Client: One glutamate on a helix of my target, a DUF6966 domain-containing protein from Candidatus Berkiella cookevillensis, is ringed by hydrogen bonds from the starting nanobody.

The target sequence: MCKRRKVTQSEEMIKIIKEIMILIEYDYIGKENRYYKYFEIVLERLNKPHDLKKMVKELRGLFGGMGTFNDFLLHKDLVTLLIEENDRLEEQKENLFSLCEEILGSDFK

The starting nanobody: EVQLVESGGGVVQPGGSLRLSCVASRITVSDHNMAWYRQTPGNQRDWLATIFPNGRTRYADSVKGRFTVSRDNAKNTVYLQMNSLRPEDTALYYCRDSNTDYWGQGTLVTVSS

Backbone model:
């Protein structure tokens, strides 16, 4: 029996991050994108023993102002936005943010 | 300075309903991640729900299906509709602007027979 237990918060975070990484591959820069590389490192840490609350505190920087992951958008080329893919990415950004809010409560800013 | 003013708390019997309001000033609620939290004595504030600028909502597992976050952009107000209330929902409820990290002063909900 492989799937009768509750999905952990770490497992949920892994699923969200994997979807984000798939979406970033649509960008014309692809896997060379700095956020793809950043999330690869986060994903590796999540697949090993870890302190989830400590990791979530580090993720706060993704959701800041200008120049953070929060304002990152996917492009087909230098000038053309990927409309549907960016809507999907925004949804995953929201999923990640809310999961972080749930994990840290008032400590997530 | 951002101001958030919660209201609508009170005493209600188990199984009852309440609607909380959060009136905001100096921000536009439809431009920010607006959230509800609650706090019991001796504990940190627990996240309950967020409404995002595009209108999408997210809920903590403990309240999913019973609580609904919404907003009225014309009144610059965020709501928390709480149904099927239980004694363990007794808490001080806070509105938060997650983008600026400002909090209201809270409104007390007591669920008791």
């Amino acid at each position: 029996m492989c799937k009768r237990r509750k999905v952990t918060q770490s497992e949920e975070m892994i699923k969200i991050i994997k979807e984000i990484m798939i979406l970033i591959e649509y960008d014309y820069i692809g896997k060379e994108n700095r956020y793809y590389k950043y999330f690869e490192i986060v994903l590796e840490r999540l697949n090993k023993p870890h302190d989830l609350k400590k990791m979530v505190k580090e993720l706060r920087g993704l959701f800041g102002g200008m120049g953070t992951f929060n304002d990152f958008l996917l492009h087909k080329d230098l000038v053309t936005l990927l409309i549907e893919e960016n809507d999907r990415l925004e949804e995953q950004k929201e999923n990640l943010f809310s999961l972080c809010e749930e994990i840290l409560g008032s400590d997530f800013k | 300075e951002v101001q958030l003013v919660e209201s609508g708390g009170g005493v209600v019997q188990p199984g009852g309903s309440l609607r909380l309001s959060c009136v905001a000033s100096r921000i536009t609620v439809s431009d920010h991640n607006m959230a509800w939290y609650r706090q019991t004595p001796g504990n940190q504030r627990d996240w309950l729900a967020t409404i995002f600028p595009n209108g999408r909502t997210r809920y903590a597992d403990s309240v999913k299906g019973r609580f609904t976050v919404s907003r009225d952009n014309a009144k610059n107000t965020v709501y928390l509709q709480m149904n099927s209330l239980r004694p363990e929902d007794t808490a001080l409820y806070y509105c938060r602007d997650s983008n600026t990290d400002y909090w209201g002063q809270g409104t007390l909900v007591t669920v008791s027979s």

How do they fit together?

Consultant: All structures and outcomes here are computed predictions, not measurements. Numbering is sequential along each chain, with no antibody scheme. Your glutamate is target E101, and its partners are binder Y37 and W47 in the framework, T50 in CDR2 and S98 in CDR3. Nearby, binder F52 lies against target E94 and F97, while binder R56 forms salt bridges with target D87 and E94. Binder R45, R96 and W103 meet the target's terminal loop.

Client: With that as the parent sequence, what does D101N in CDR3 do?

Consultant: The variant is inferior by the score. Binder D101 only grazes target K109, and with asparagine the nanobody has no reliable placement. Losing a negative charge near that lysine may matter, though the contact is thin evidence.

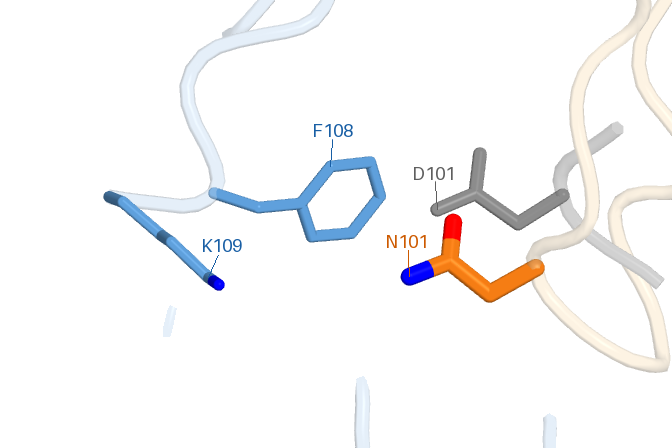
Binder mutation D101N near target F108 and K109, with the old side chain gray, the new one orange and target residues blue. Here and below, any dashes link polar atoms that lie close in one sampled model; some don't hold up in repeat predictions, and the text doesn't count them.

Client: And H32S/N33F/P53S?

Consultant: By the score, it is inferior. Binder H32 in CDR1 and P53 in CDR2 have no lasting target contact, and N33 in CDR1 just brushes target F97. The variant's position is uncertain, and those sparse contacts don't explain why.

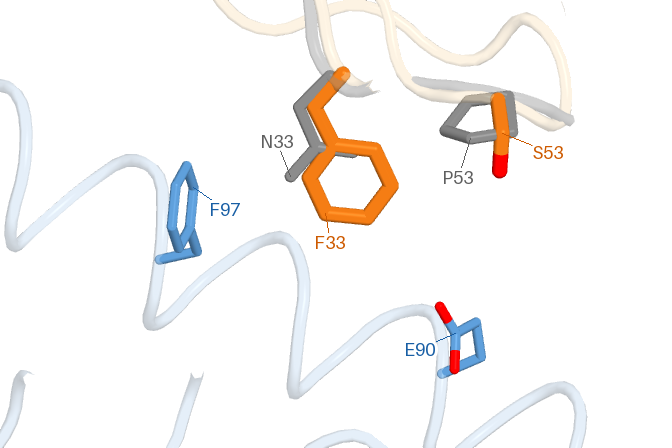
N33F and P53S overlaid on the parent pose, near target E90 and F97.

Client: What about H32N?

Consultant: It is about level with the parent sequence, which stays. The nanobody shifts, and the asparagine lightly touches target G65. Binder N33 gains a hydrogen bond to target N70, and binder Q44 and R45 settle against target S106 and F108, respectively. However, binder W47 and T50 lose their hydrogen bonds to target E101, and binder Y37 leaves target G105. The gains and losses plausibly cancel.

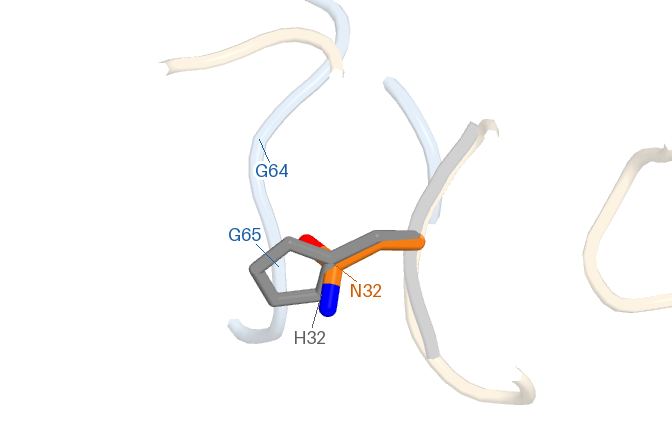
H32N near target G64 and G65, with the old binder overlaid on the new pose.

Client: How does N33R/F52D/R56F fare?

Consultant: The score marks it inferior. It removes binder F52's ring and R56's salt bridges, and no dependable complex emerges. An aspartate beside target E94 could be repelled, especially with the neighbouring arginine gone, but the mutations cannot be judged separately.

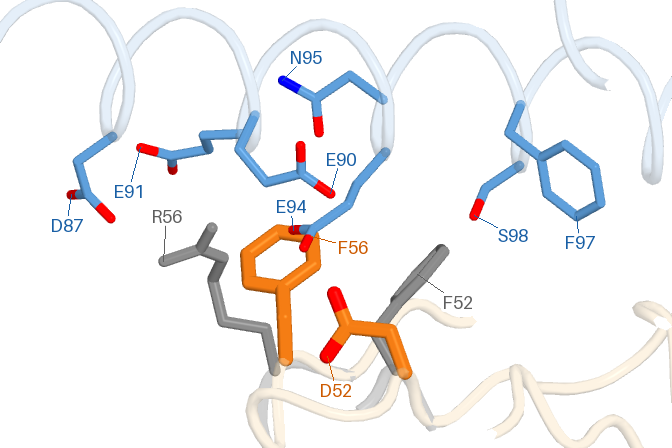
R56F and F52D overlaid on the parent pose, near target D87, E91, E94 and F97.

Client: What happens with S98Y in CDR3?

Consultant: This variant is inferior by the score. The binder's serine nestles against target F97 and hydrogen-bonds to target E101, whereas tyrosine leaves the pose unresolved. It keeps a hydroxyl, but on a ring probably too large for that space.

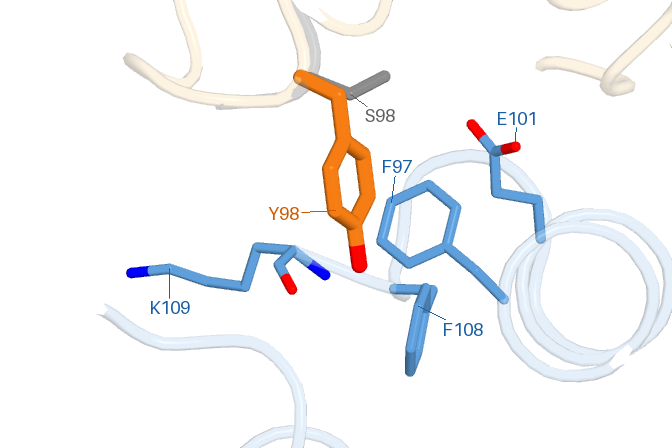
Binder S98Y overlaid on the parent pose, near target F97 and E101.

Client: And F52V alone?

Consultant: It also comes out inferior, with no convincing pose. Valine is hydrophobic but short, so it probably cannot span target E94 and F97 as phenylalanine does.

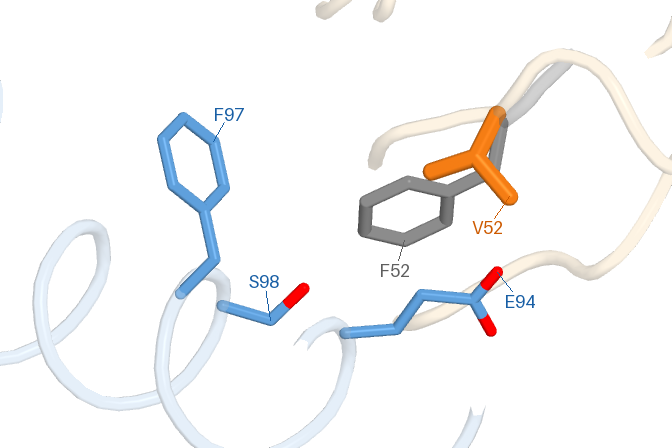
F52V overlaid on the parent pose, near target E94, F97 and S98.

Client: What does N54T in CDR2 give?

Consultant: A variant far superior by the score, which becomes the parent sequence. Both asparagine and threonine hydrogen-bond to target E94, and binder R58 loses its salt bridge to that glutamate, so the contacts don't explain the gain. The branched threonine might steady the loop.

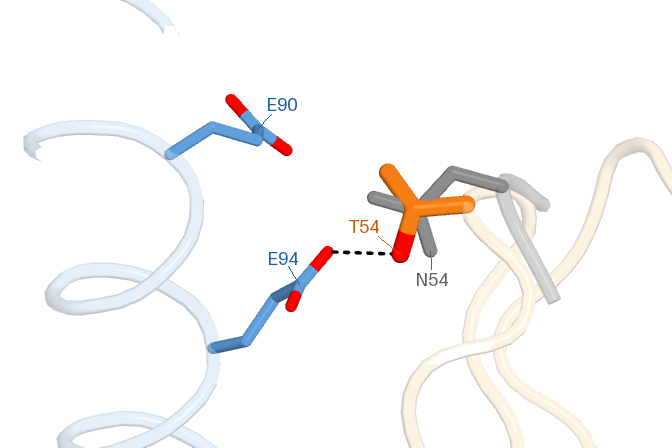
N54T beside target E90 and E94.

Client: How about F52N/T54N/D101R?

Consultant: That is far inferior by the score, and the nanobody cannot be placed with confidence. It gives up the ring against target E94 and F97 and undoes the threonine. It also puts a positive charge where binder D101 now rests against target K109. Any of these could contribute.

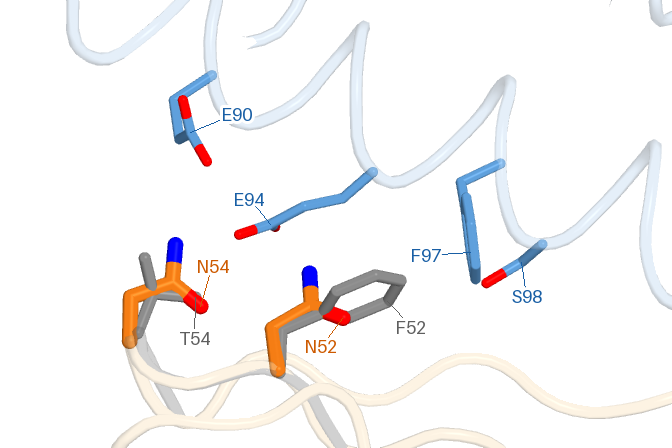
F52N and T54N overlaid on the parent pose, near target E90, E94 and F97.

Client: And R58N in CDR2?

Consultant: It is superior by the score and is carried forward. In the parent sequence, the arginine forms a salt bridge with target E12, hydrogen-bonds to target N95 and leans on target S98. Asparagine loses the bridge, keeps the other contacts, and adds hydrogen bonds to target S98 and the backbone of target E94. A short amide seems to fit this helix face more closely, although a backbone hydrogen bond between binder D61 and target E102 is lost.

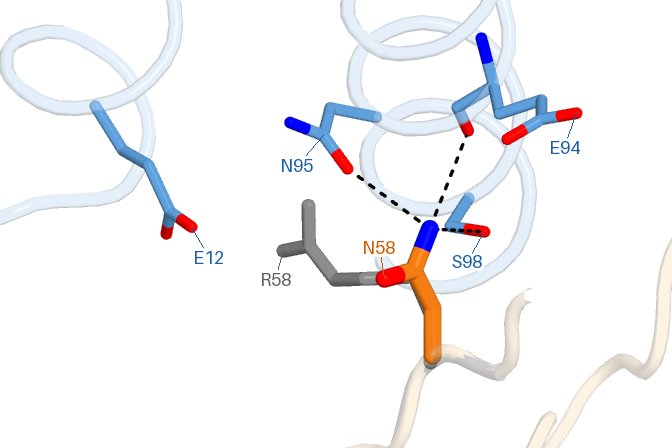
R58N among target E12, E94, N95 and S98.

Client: What comes of H32N/N33Y/N99L?

Consultant: By the score, it is far inferior. In the parent sequence, binder N33 sits against target F97, while H32 and CDR3's N99 make no stable contact. The variant has no trustworthy pose, so the contacts cannot show which mutation is responsible.

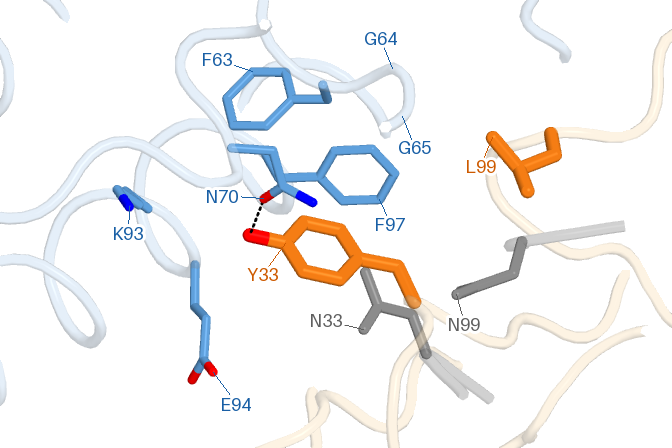
N33Y and N99L near target F63, N70 and F97.

Client: And F52E/T54H/R96L?

Consultant: This too is far inferior, without a settled pose. Glutamate replaces the ring beside acidic target E94, and a bulkier histidine replaces the threonine bonded to it. In CDR3, leucine's side chain cannot reproduce R96's hydrogen bond to the backbone of target F108. Each is a plausible cost, but none is isolated.

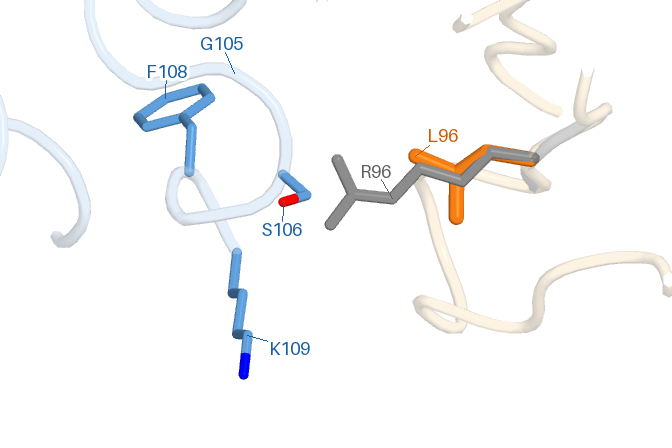
R96L overlaid on the parent pose, near target G105, S106, F108 and K109.

Client: What does H32N alone do on the current parent sequence?

Consultant: Here it is inferior by the score, though it was neutral earlier. Neither side chain holds a target contact, so the interface offers no explanation. The effect evidently depends on the surrounding sequence, perhaps through loop shape.

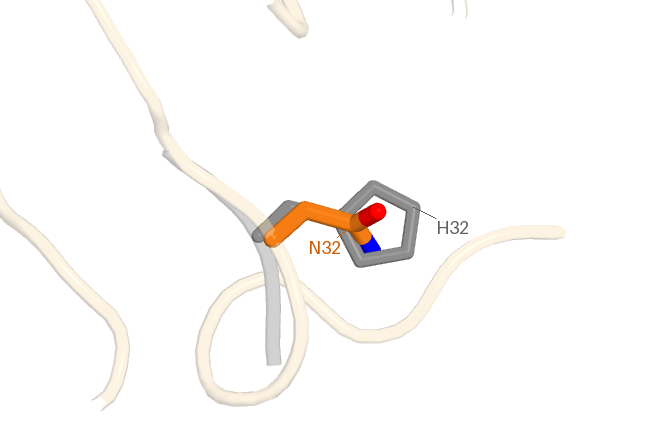
H32N, with no target residue close enough to be drawn.

Client: How does N33Y/T57A/N99L compare?

Consultant: It is superior by the score and becomes the parent sequence. Binder Y33 keeps the contact with target F97 and reaches target N70 with a hydrogen bond. Binder L99 lies against target F63 and F97, where asparagine had no steady partner. Position 57 in CDR2 stays off the target either way.

Covering those aromatic rings is a likely benefit, though no mutation earns sole credit. N33Y/N99L also appears in the far inferior variant with H32N, which suggests that H32N hurts that combination, T57A helps it, or both.

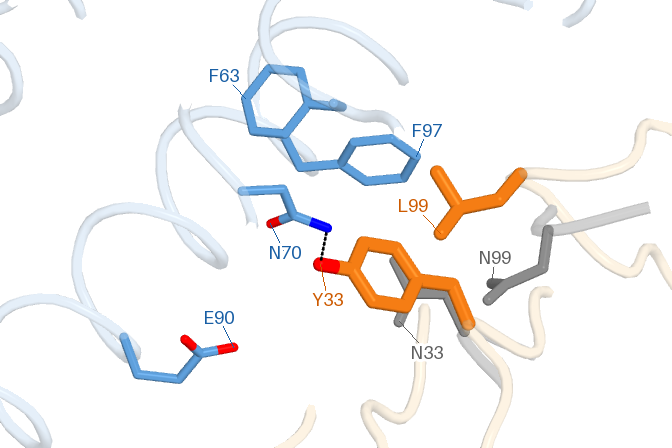
N33Y and N99L with target F63, N70, E90 and F97.

Client: What about T100N in CDR3?

Consultant: The score rates it superior, so it is kept. Neither threonine nor asparagine contacts the target consistently, which leaves the gain unexplained.

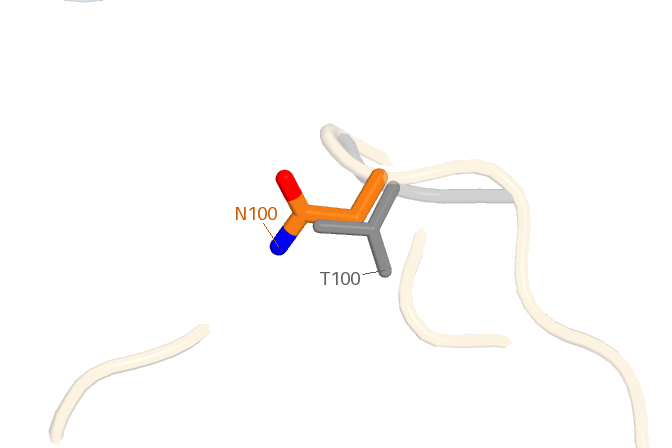
T100N, with no target residue near enough to be shown.

Client: And F52L/N58R/L99N?

Consultant: The variant is far inferior by the score, and it docks differently. Binder residue 52 moves from target E94 and F97 to E90. Binder residue 99 trades target F63, F97 and a backbone hydrogen bond with R60 for contact with I83.

Binder residue 58 abandons its hydrogen bonds to target E94, N95 and S98. As arginine, it lies against target N70, D71 and L73, bonds to the N70 backbone and pairs with E90, but sits near the target's positive K93. These new contacts apparently do not make up for the old ones.

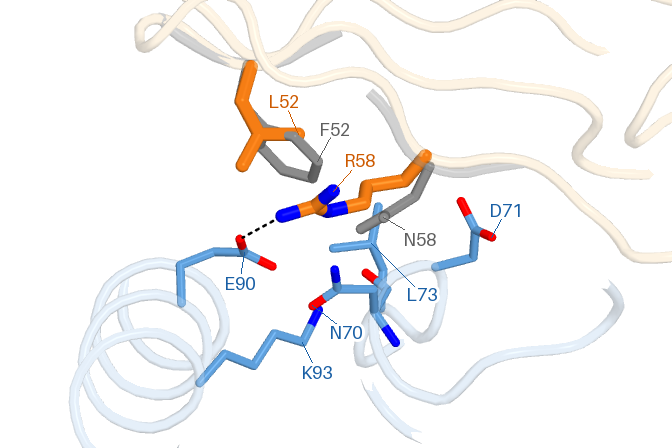
N58R and F52L near target N70, D71, L73, E90 and K93, with the old binder overlaid on the new pose.

Client: What does T50Y in CDR2 do?

Consultant: It is far inferior by the score. Binder T50 hydrogen-bonds to target E101, and with tyrosine no clear arrangement is predicted. The ring probably crowds the side chains gathered around that glutamate.

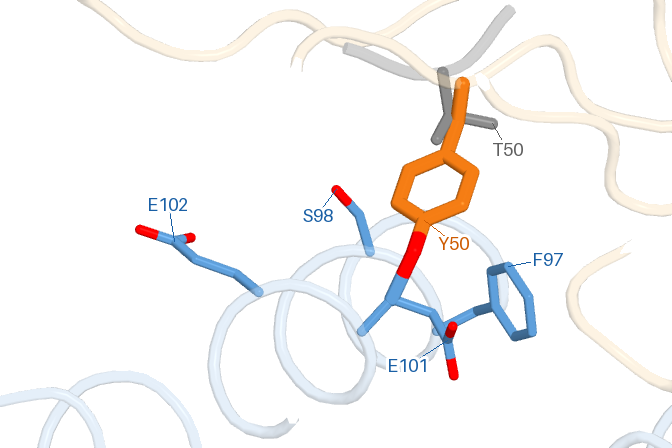
T50Y near target F97, S98, E101 and E102.

Client: Which design is best overall?

Consultant: The one carrying N33Y/N54T/T57A/R58N/N99L/T100N. It is far superior to the start by the score, and its interface is predicted with confidence.

Its sequence: EVQLVESGGGVVQPGGSLRLSCVASRITVSDHYMAWYRQTPGNQRDWLATIFPTGRANYADSVKGRFTVSRDNAKNTVYLQMNSLRPEDTALYYCRDSLNDYWGQGTLVTVSS

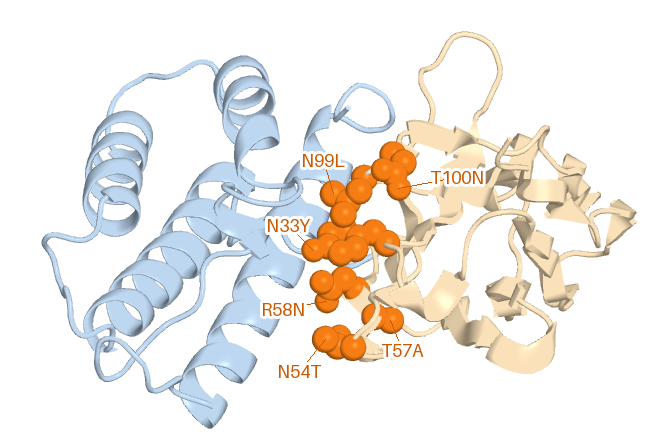
The whole final complex, with the target pale blue, the binder pale orange and side chains that differ from the start as orange spheres.

Client: So what does this target want from a binder?

Consultant: The predictions favor hydrogen-bond donors around target E101: binder Y37 and W47, with the small T50 and S98. They favor aromatic and hydrophobic cover for target F97 from binder F52, Y33 and L99, with the leucine also reaching target F63.

Along target E94, N95 and S98, they prefer short polar side chains, binder T54 and N58, while binder R56 pairs with target D87 and E94. At the target's terminal loop, the best design keeps binder R45 and W103 on S106, R96 on the F108 backbone and D101 beside K109. Away from the contacts, the predictions prefer binder H32 and N100.

They argue against tyrosine at binder positions 50 and 98, replacing the F52 ring, and removing the negative charge of binder D101.